Mutating a minibinder against a DUF538 family protein

The target is a DUF538 family protein from vascular plants, and the starting design is an 82-residue minibinder with three helices. All structures here are computed, and each outcome is a change in binding that has been predicted rather than measured.

Target: MEKALTKVGSFWISKKAKEEFSNISHDLSNLSDSVEEKAKWVFNKLKGKPQKSLADILREYNLPSGLFPHNVKCYEFEESRGKLIIYLPSTCEVCFKDSSILRYATRVKATLSRGKLTGIEGMKTKVLVWVKVTSVTVESYKSDKIWFTAGVKKSRPKDAYEVPREAIKVEEF

Starting design: MSEEEEELEKKALARIEKIFERIKEDGKEAKETGSLDRFLMRVVIYMLQFETLAKKLSPENRKKARKRLKEVLKEVFKELLQ

Folding the sequences together gives this model.
């Protein structure tokens, strides 16, 4: 009885959410030249946006805020496990002040912990060739270095990554 | 249409099929977990990714791809709303 009542209660709460979903999904299935505007409208209709920007989250974890493109709005962060997933509208790359380049897939996954981004999927950097970046670390708050593991671990100037930069679309990751 | 343009179109179509696969997979996950708001946010970005690729298609293939996207979305939403 109590389990059945809980299921019914969950159904009624889900019914309101399903109503919103149905209205939004109908709008999305009627594609138009204003897909970006519909995306923004849908994003605002979903309950509460993350109050913090991705840049602010990175800063709180002692990582440079420019590790990802400017104005990333679609991401998921599960704080208890540090699971970070970032969604981008296209494969893209950013050129940094030190002339290094980071290339991003349309979905980037990583584990975020203090000073560390580990288990990275969907990030590459150009050495002689494009190499997958598996981790990014800053050893301490006072460090002026940021360490990229892309096959081998090598440092770069942290200040090159402090400010988010505009990404350029690329054809391939 | 040049040979190079045909190759770019083939790659765009293949990537579009991957987007459809992701929509279907995430729809199944959303049905199992009840996380409809998370799924909807992902669908929004998938549609933006679709539009970026669709611009590389001929008008005929773009129309077909958009029709296919509508069919995929309708099928997934129908399953979720049952």
């Amino acid at each position: 009885m109590e389990k059945a009542l809980t299921k019914v209660g969950s159904f009624w709460i889900s019914k309101k959410a399903k109503e919103e979903f149905s209205n939004i999904s109908h709008d999305l299935s009627n594609l138009s030249d204003s897909v970006e505007e519909k995306a923004k409208w849908v994003f605002n209709k979903l309950k509460g946006k993350p109050q913090k920007s991705l840049a602010d989250i990175l800063r709180e974890y002692n990582l440079p805020s420019g590790l990802f493109p400017h104005n990333v709005k679609c991401y998921e962060f599960e704080e208890s496990r540090g699971k970070l997933i970032i969604y981008l509208p296209s494969t893209c790359e950013v050129c940094f002040k030190d002339s290094s380049i980071l290339r991003y897939a349309t979905r980037v996954k990583a584990t975020l912990s203090r000073g560390k981004l580990t288990g990275i999927e969907g990030m590459k950097t150009k050495v002689l060739v494009w190499v997958k970046v598996t981790s990014v670390t800053v050893e301490s708050y006072k460090s002026d270095k940021i360490w990229f593991t892309a096959g081998v671990k090598k440092s770069r100037p942290k200040d090159a990554y402090e400010v988010p930069r505009e990404a350029i679309k690329v054809e391939e990751f | 249409m040049s040979e190079e343009e045909e190759e770019l179109e083939k790659k765009a179509l293949a990537r579009i099929e991957k987007i459809f696969e992701r929509i279907k997979e995430d729809g199944k996950e959303a049905k199992e977990t009840g996380s409809l708001d998370r799924f909807l946010m992902r669908v929004v970005i998938y549609m933006l990714q679709f539009e970026t690729l669709a611009k590389k298609l001929s008008p005929e293939n773009r129309k077909k791809a958009r029709k296919r996207l509508k069919e995929v979305l309708k099928e997934v939403f129908k399953e979720l709303l049952q």

The binder's second helix makes most of the interface. Its Leu40, Met41, Val44, Met47 and Leu48 lie against a largely nonpolar, helical part of the target that includes Phe21, Leu28, Ala39, Val42 and Phe43. Binder Arg42, Ile45 and Gln49 face the target's strands and loops around Glu76, Tyr87 and Leu88. The third helix covers target Phe21 and Leu31, while the first makes polar contacts with target Thr106, Glu171 and Glu172. Each design is built on and compared with the incumbent, the best design so far.

1. L69N gives a far poorer predicted binder. Leu69, in the binder's third helix, rests against target Leu31, whereas with Asn the complex cannot be modelled with confidence. A small polar amide is probably a poor partner for that leucine. The starting design remains the incumbent.

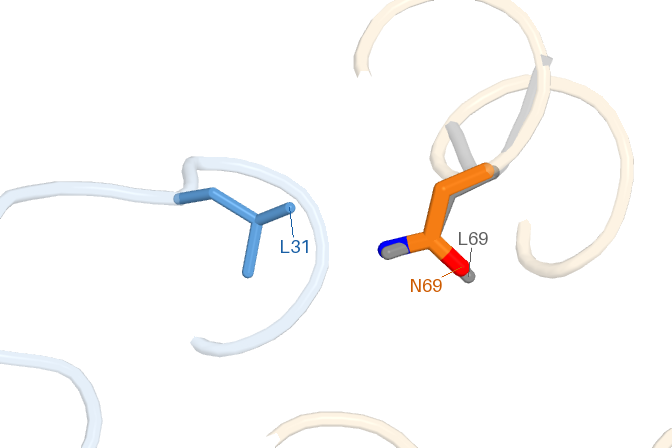
L69N beside target Leu31, overlaid on the earlier pose, with the old side chain gray, the new one orange and target residues blue. Here and below, any dashes link polar atoms that lie close in one sampled model; the discussion ignores those that don't recur across predictions.

2. With Q49N, predicted affinity decreases sharply. Gln49, in the binder's second helix, hydrogen-bonds to the backbone of target Leu88 and lies against Pro89 and Thr106. The variant has no reliable placement. Asn keeps the amide but is one carbon shorter, so it may fall short of that backbone. Gln49 stays.

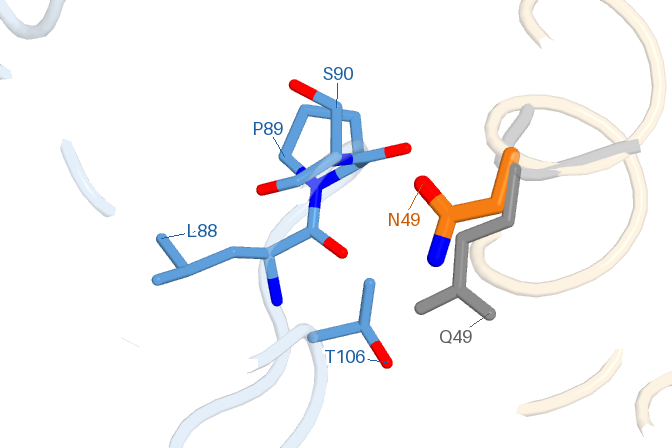
Q49N overlaid on the earlier pose, with target Leu88, Pro89, Ser90 and Thr106.

3. F39Y+L40F+M47F+L73F has a negative predicted effect. The binder shifts, and its residue 40 trades target Phe21, Ile24, Val42 and Leu46 for Lys38. Binder Phe47 adds target Ile24 to Leu28 and Leu31, but Tyr39 and Phe73 make little or no contact. Despite a new salt bridge from binder Asp26 to target Arg107, nonpolar contacts with target Phe43 and Ala39 are lost. The added bulk may unseat the helices, though no single mutation can be blamed. The set is dropped.

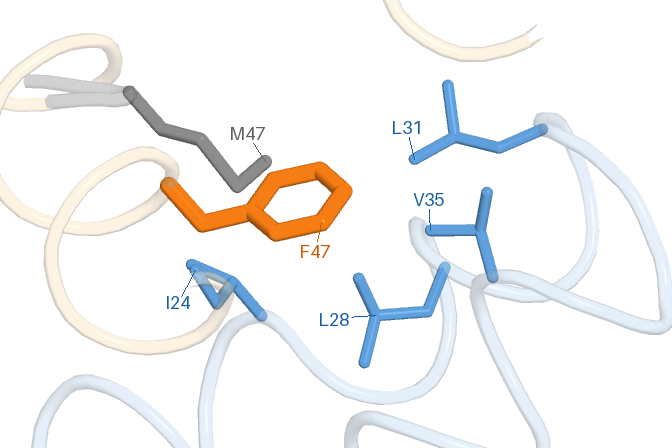
M47F with target Ile24, Leu28, Leu31 and Val35.

4. F39V is expected to be a weaker binder. Neither side chain at this second-helix position touches the target steadily, yet the pose moves, separating binder Val44 from target Ala39 and binder Leu69 from target Leu31. The effect looks indirect: the ring may support the binder's own helix packing. Phe39 is retained.

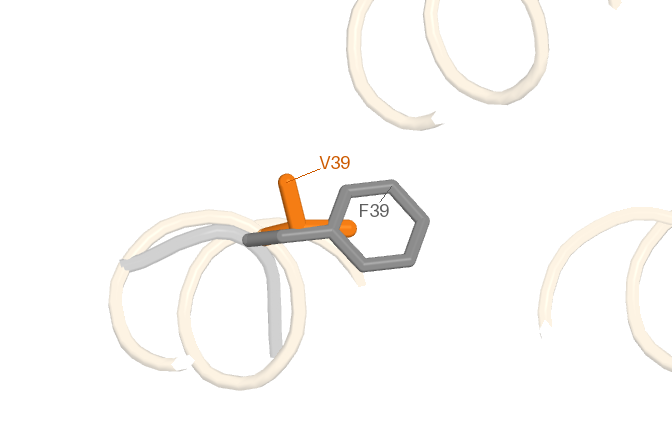
F39V with the old binder overlaid on the new pose and no target residue near enough to draw.

5. For R38N the predicted effect is negative. Arg38, early in the binder's second helix, lies against target Glu76, while Asn only grazes Glu76 and Phe11. The pose shifts, and binder Val44 leaves target Ala39. Asn may be too short to engage this strand, and the incumbent is unchanged.

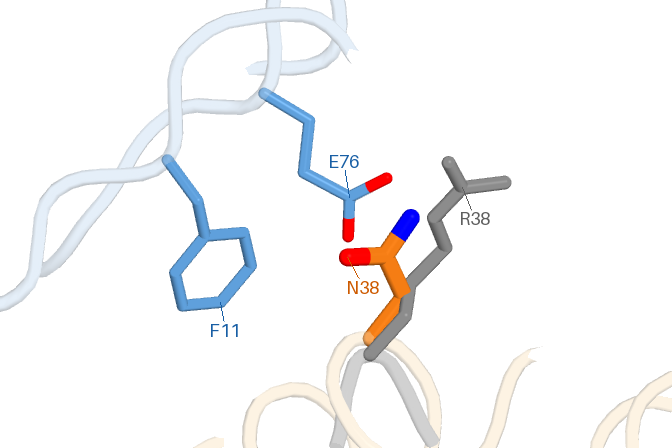
R38N near target Phe11 and Glu76, with the old binder overlaid on the new pose.

6. M41R is a much better predicted binder. Met41 in the binder's second helix touches target Phe43. Arg keeps that contact, extends to Leu46 and hydrogen-bonds to its backbone, plausibly because it pairs a long aliphatic stem with a hydrogen-bonding tip. Binder Asp37 also gains a salt bridge to target Lys49 and binder Ile45 reaches target Phe43, although the bond from binder Arg22 to target Thr106 is lost. This design becomes the incumbent.

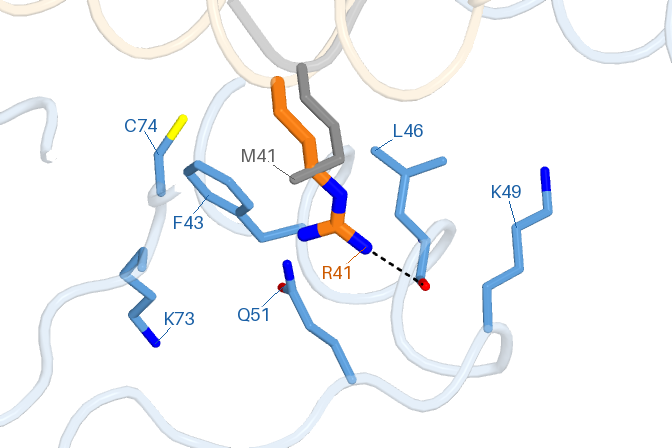
M41R among target Phe43, Leu46, Lys49, Gln51, Lys73 and Cys74.

7. I45L decreases predicted affinity by a wide margin. Binder Ile45 sits among target Phe43, Cys74, Tyr87 and Leu88, and the Leu variant yields no trustworthy complex. The two side chains are equal in size, which suggests that this pocket is sensitive to shape and prefers branching close to the backbone. Leu is not adopted.

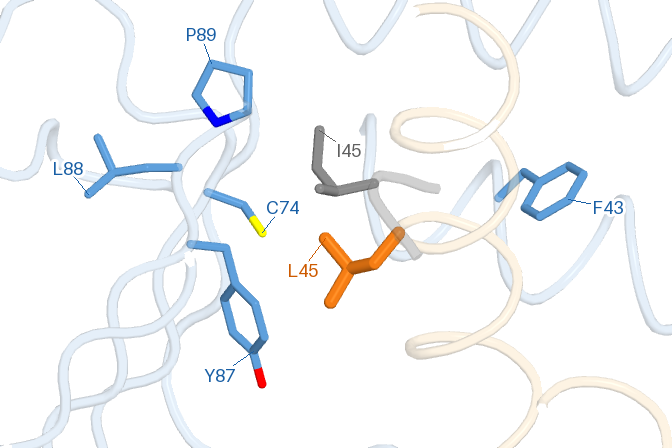
I45L with target Phe43, Cys74, Tyr87, Leu88 and Pro89.

8. K70Q makes a poorer predicted binder. Lys70, in the binder's third helix, only brushes target Ser29 and Leu31, while Gln lies against Leu31 and hydrogen-bonds to its backbone. Elsewhere, the binder gains contacts with target Leu46 and Ala39, but its Ile45, Leu48 and Lys74 lose target Phe43, Val35 and Ser29, respectively. The new bond may not repay those losses. Design 6 remains the incumbent.

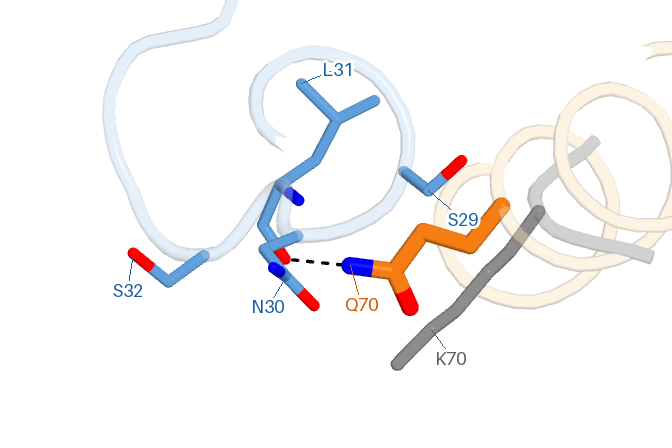
K70Q beside target Ser29, Asn30, Leu31 and Ser32.

9. E32R+R66I+F77L+L81E has a strongly negative predicted effect. No dependable pose emerges. Binder Glu32 and Arg66 hardly meet the target in the incumbent, but Phe77 covers target Phe21, Ser25 and Leu28, and Leu81 covers Lys18, Phe21 and Ser22. Losing a ring and putting a charge beside target Phe21 are plausible causes, though neither is tested alone. None of these is kept.

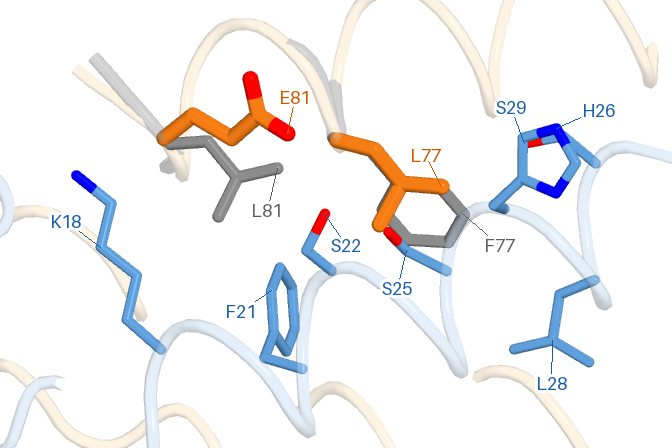
L81E and F77L overlaid on the earlier pose, with target residues including Lys18, Phe21, Ser22, Ser25 and Leu28.

10. R66K is expected to be a far weaker binder. Arg66, in the binder's third helix, makes only glancing contact with target Leu31, and Lys preserves its charge. Even so, the variant cannot be placed reliably, a result the contacts do not explain. The incumbent stands.

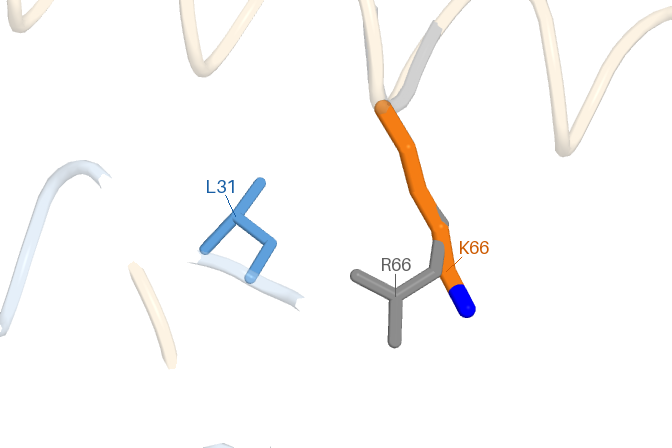
R66K near target Leu31, overlaid on the earlier pose.

11. With F39I, the predicted effect is strongly negative. Binder Phe39 now touches target Phe21, and with Ile the modelled complex becomes uncertain. As with Val in design 4, a branched aliphatic side chain seems unable to replace the ring, whether its role is in the fold or at the interface. Phe39 stays.

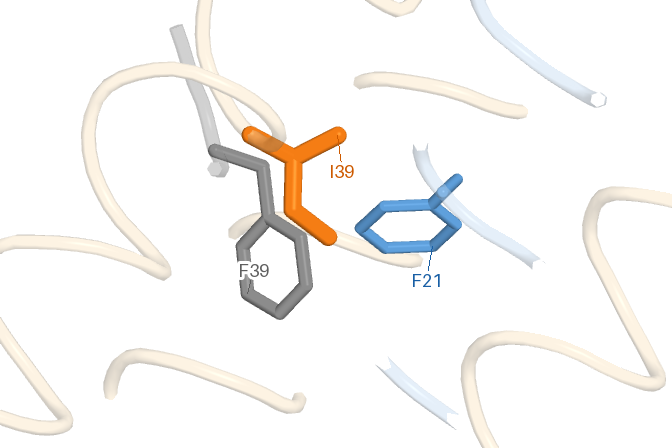
F39I next to target Phe21.

12. V44A+I45V+T52Y+K70Q increases predicted affinity. In the binder's second helix, Ala44 keeps target Ala39, Val42 and Phe43 while giving up Leu28, and Val45 keeps Phe43, Cys74 and Tyr87. Where binder Thr52 scarcely reached the target, Tyr lies against Ser90 and Lys169 and hydrogen-bonds to Glu171. Binder Gln70 bonds to the backbone of target Ser29. Smaller central side chains and a longer one at the edge may seat the helix better, but the credit cannot be divided, and K70Q alone was unfavorable. All four mutations enter the new incumbent.

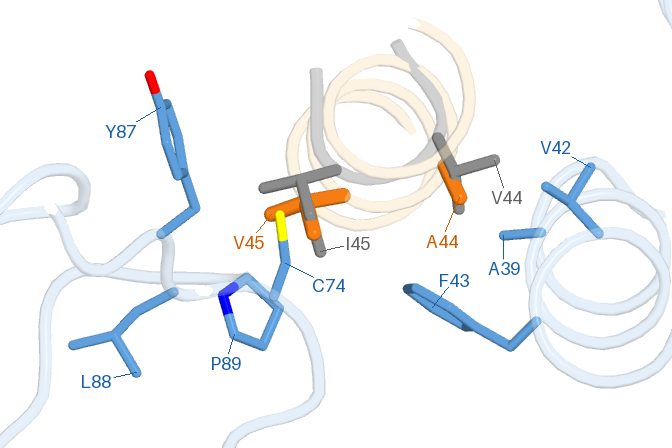
I45V and V44A with target Ala39, Val42, Phe43, Cys74, Tyr87, Leu88 and Pro89.

13. R38Q yields a better predicted binder. Like Arg, binder Gln38 lies against target Glu76, but it also hydrogen-bonds to that residue and to the backbone of Tyr75. Binder Tyr46 gains a bond to target Arg107, while binder Arg15 loses its bond to target Glu171. Read alongside the shorter Asn in design 5, on an earlier background, this suggests that an amide works here if it has enough reach. This design takes over as incumbent.

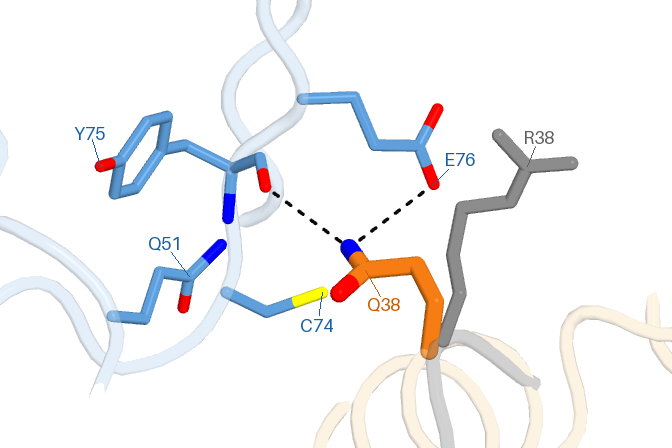
R38Q with target Gln51, Cys74, Tyr75 and Glu76.

14. For G34S+L40F+V45A+E51N, predicted affinity decreases greatly. Binder Ala45 keeps target Cys74 and Tyr87 but loses Phe43 and Leu88. Binder Phe40 touches target Phe21 and Ile24 just as Leu did, and binder positions 34 and 51 remain marginal. The link from binder Asp37 to target Lys49 and the salt bridge from binder Arg15 to target Glu172 are lost. An underfilled pocket around Ala45 is one possible cause, though it is not isolated. The set is discarded.

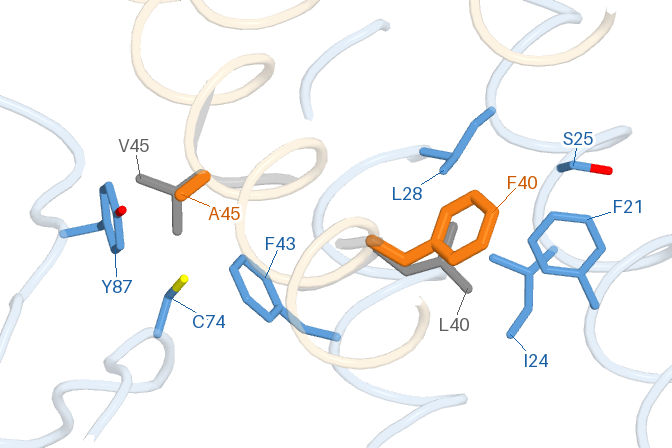
L40F and V45A with target Phe21, Ile24, Ser25, Leu28, Phe43, Cys74 and Tyr87.

15. K31H+L36E+L40V+R42N is a much poorer predicted binder. The model finds no convincing arrangement for it. In the incumbent, binder Lys31 meets target Gly9 and Ser10, binder Leu36 and Leu40 flank target Phe21, and binder Arg42 forms a salt bridge with target Glu76 and a hydrogen bond with Tyr87. Adding charge to a nonpolar patch, shrinking its cover and removing the salt bridge could each contribute. Design 13 remains the incumbent.

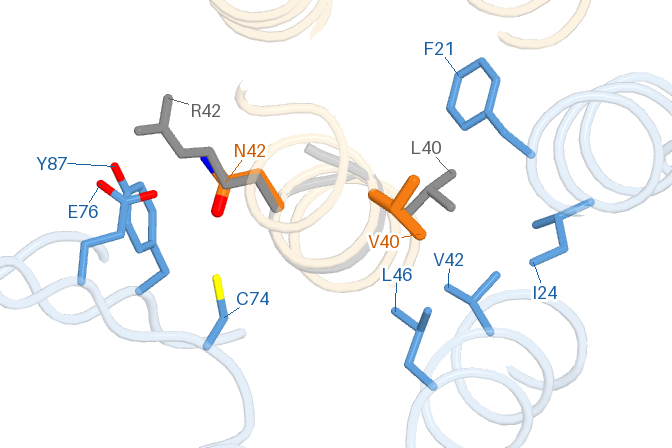
L40V and R42N overlaid on the earlier pose, with target Phe21, Ile24, Val42, Leu46, Cys74, Glu76 and Tyr87.

16. R66K leaves predicted affinity about the same. Binder Arg66 now touches target Val35. Lys keeps that contact and hydrogen-bonds to the backbones of target Leu31 and Asp33, but binder Glu51 moves close to the like-charged target Glu36, perhaps offsetting the gain. The contrast with design 10 suggests that this mutation's effect depends on the surrounding design. The incumbent keeps Arg66.

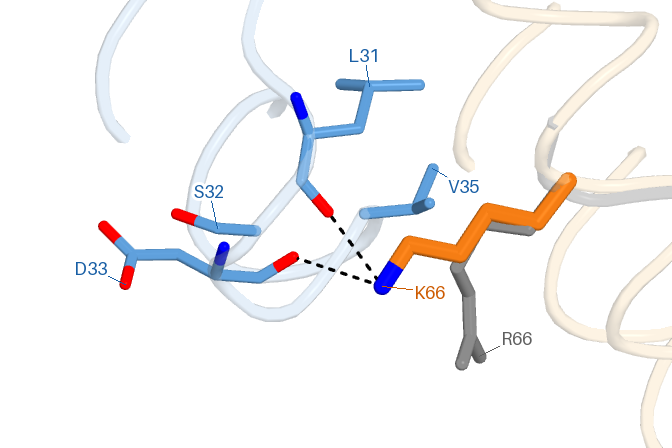
R66K with target Leu31, Ser32, Asp33 and Val35.

17. L36F+L48H+Y52S+L81A is expected to be a much weaker binder. Binder Phe36 keeps target Phe21 but loses Val8. Binder His48 hydrogen-bonds to target Glu36 and reaches Lys73 but leaves Pro89. Binder Ser52 gives up the bond to target Glu171, and binder Ala81 no longer reaches target Lys18 or Phe21. The combined loss of coverage probably outweighs the gains, with no one mutation singled out. These changes are not kept.

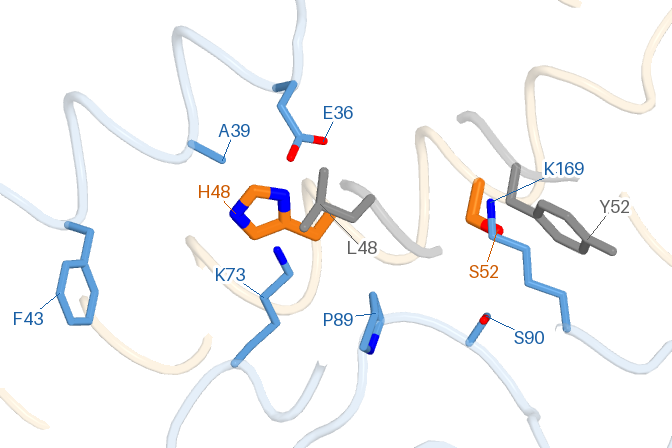
L48H and Y52S with target Glu36, Ala39, Phe43, Lys73, Pro89, Ser90 and Lys169.

The best design overall is design 13, which carries R38Q+M41R+V44A+I45V+T52Y+K70Q. It is a far better predicted binder than the starting design, and its interface is modelled with confidence.

Final design: MSEEEEELEKKALARIEKIFERIKEDGKEAKETGSLDQFLRRVAVYMLQFEYLAKKLSPENRKKARKRLQEVLKEVFKELLQ

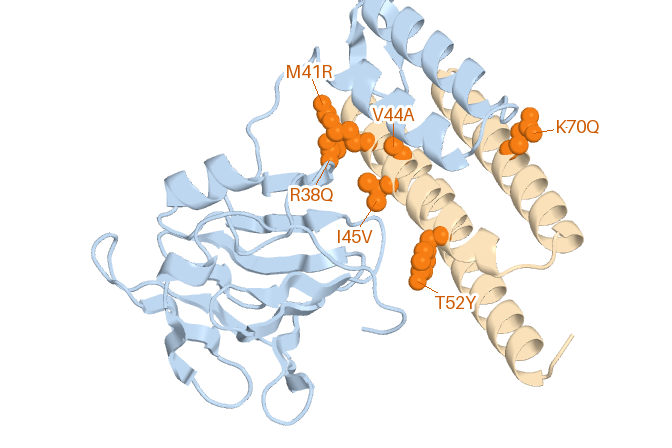
The final complex, with the target pale blue, the binder pale orange and side chains that differ from the start shown as orange spheres.

Against this target, the predictions favor a central helix with a compact nonpolar face. Binder position 45 suits Ile or Val in the pocket formed by target Phe43, Cys74 and Tyr87, and Ala suffices at binder position 44 in the final combination. Binder Leu36, Phe39, Leu40, Phe77, Leu80 and Leu81 surround target Phe21. Binder Met47 and Leu48 cover target Ala39, and binder Leu69 covers target Leu31.

Around that core, the predictions favor polar side chains long enough to reach their partners, often backbone groups. The clearest cases are binder Arg41, which bonds to the backbone of target Lys49 in the final model, binder Gln38 at target Tyr75 and Glu76, and binder Gln49 at target Leu88. Binder Arg42 at target Glu76 and binder Tyr52 at target Glu171 fit the pattern, though neither is tested alone.

The predictions disfavor Asn at binder positions 38, 49 and 69, Leu at 45, and Val or Ile at 39. Designs containing Phe40, Ala45 or an acidic residue beside target Phe21 also fare poorly, but only as combinations. At binder positions 66 and 70, a new hydrogen bond does not by itself improve predicted binding, so changes there need judging in the context of the whole design.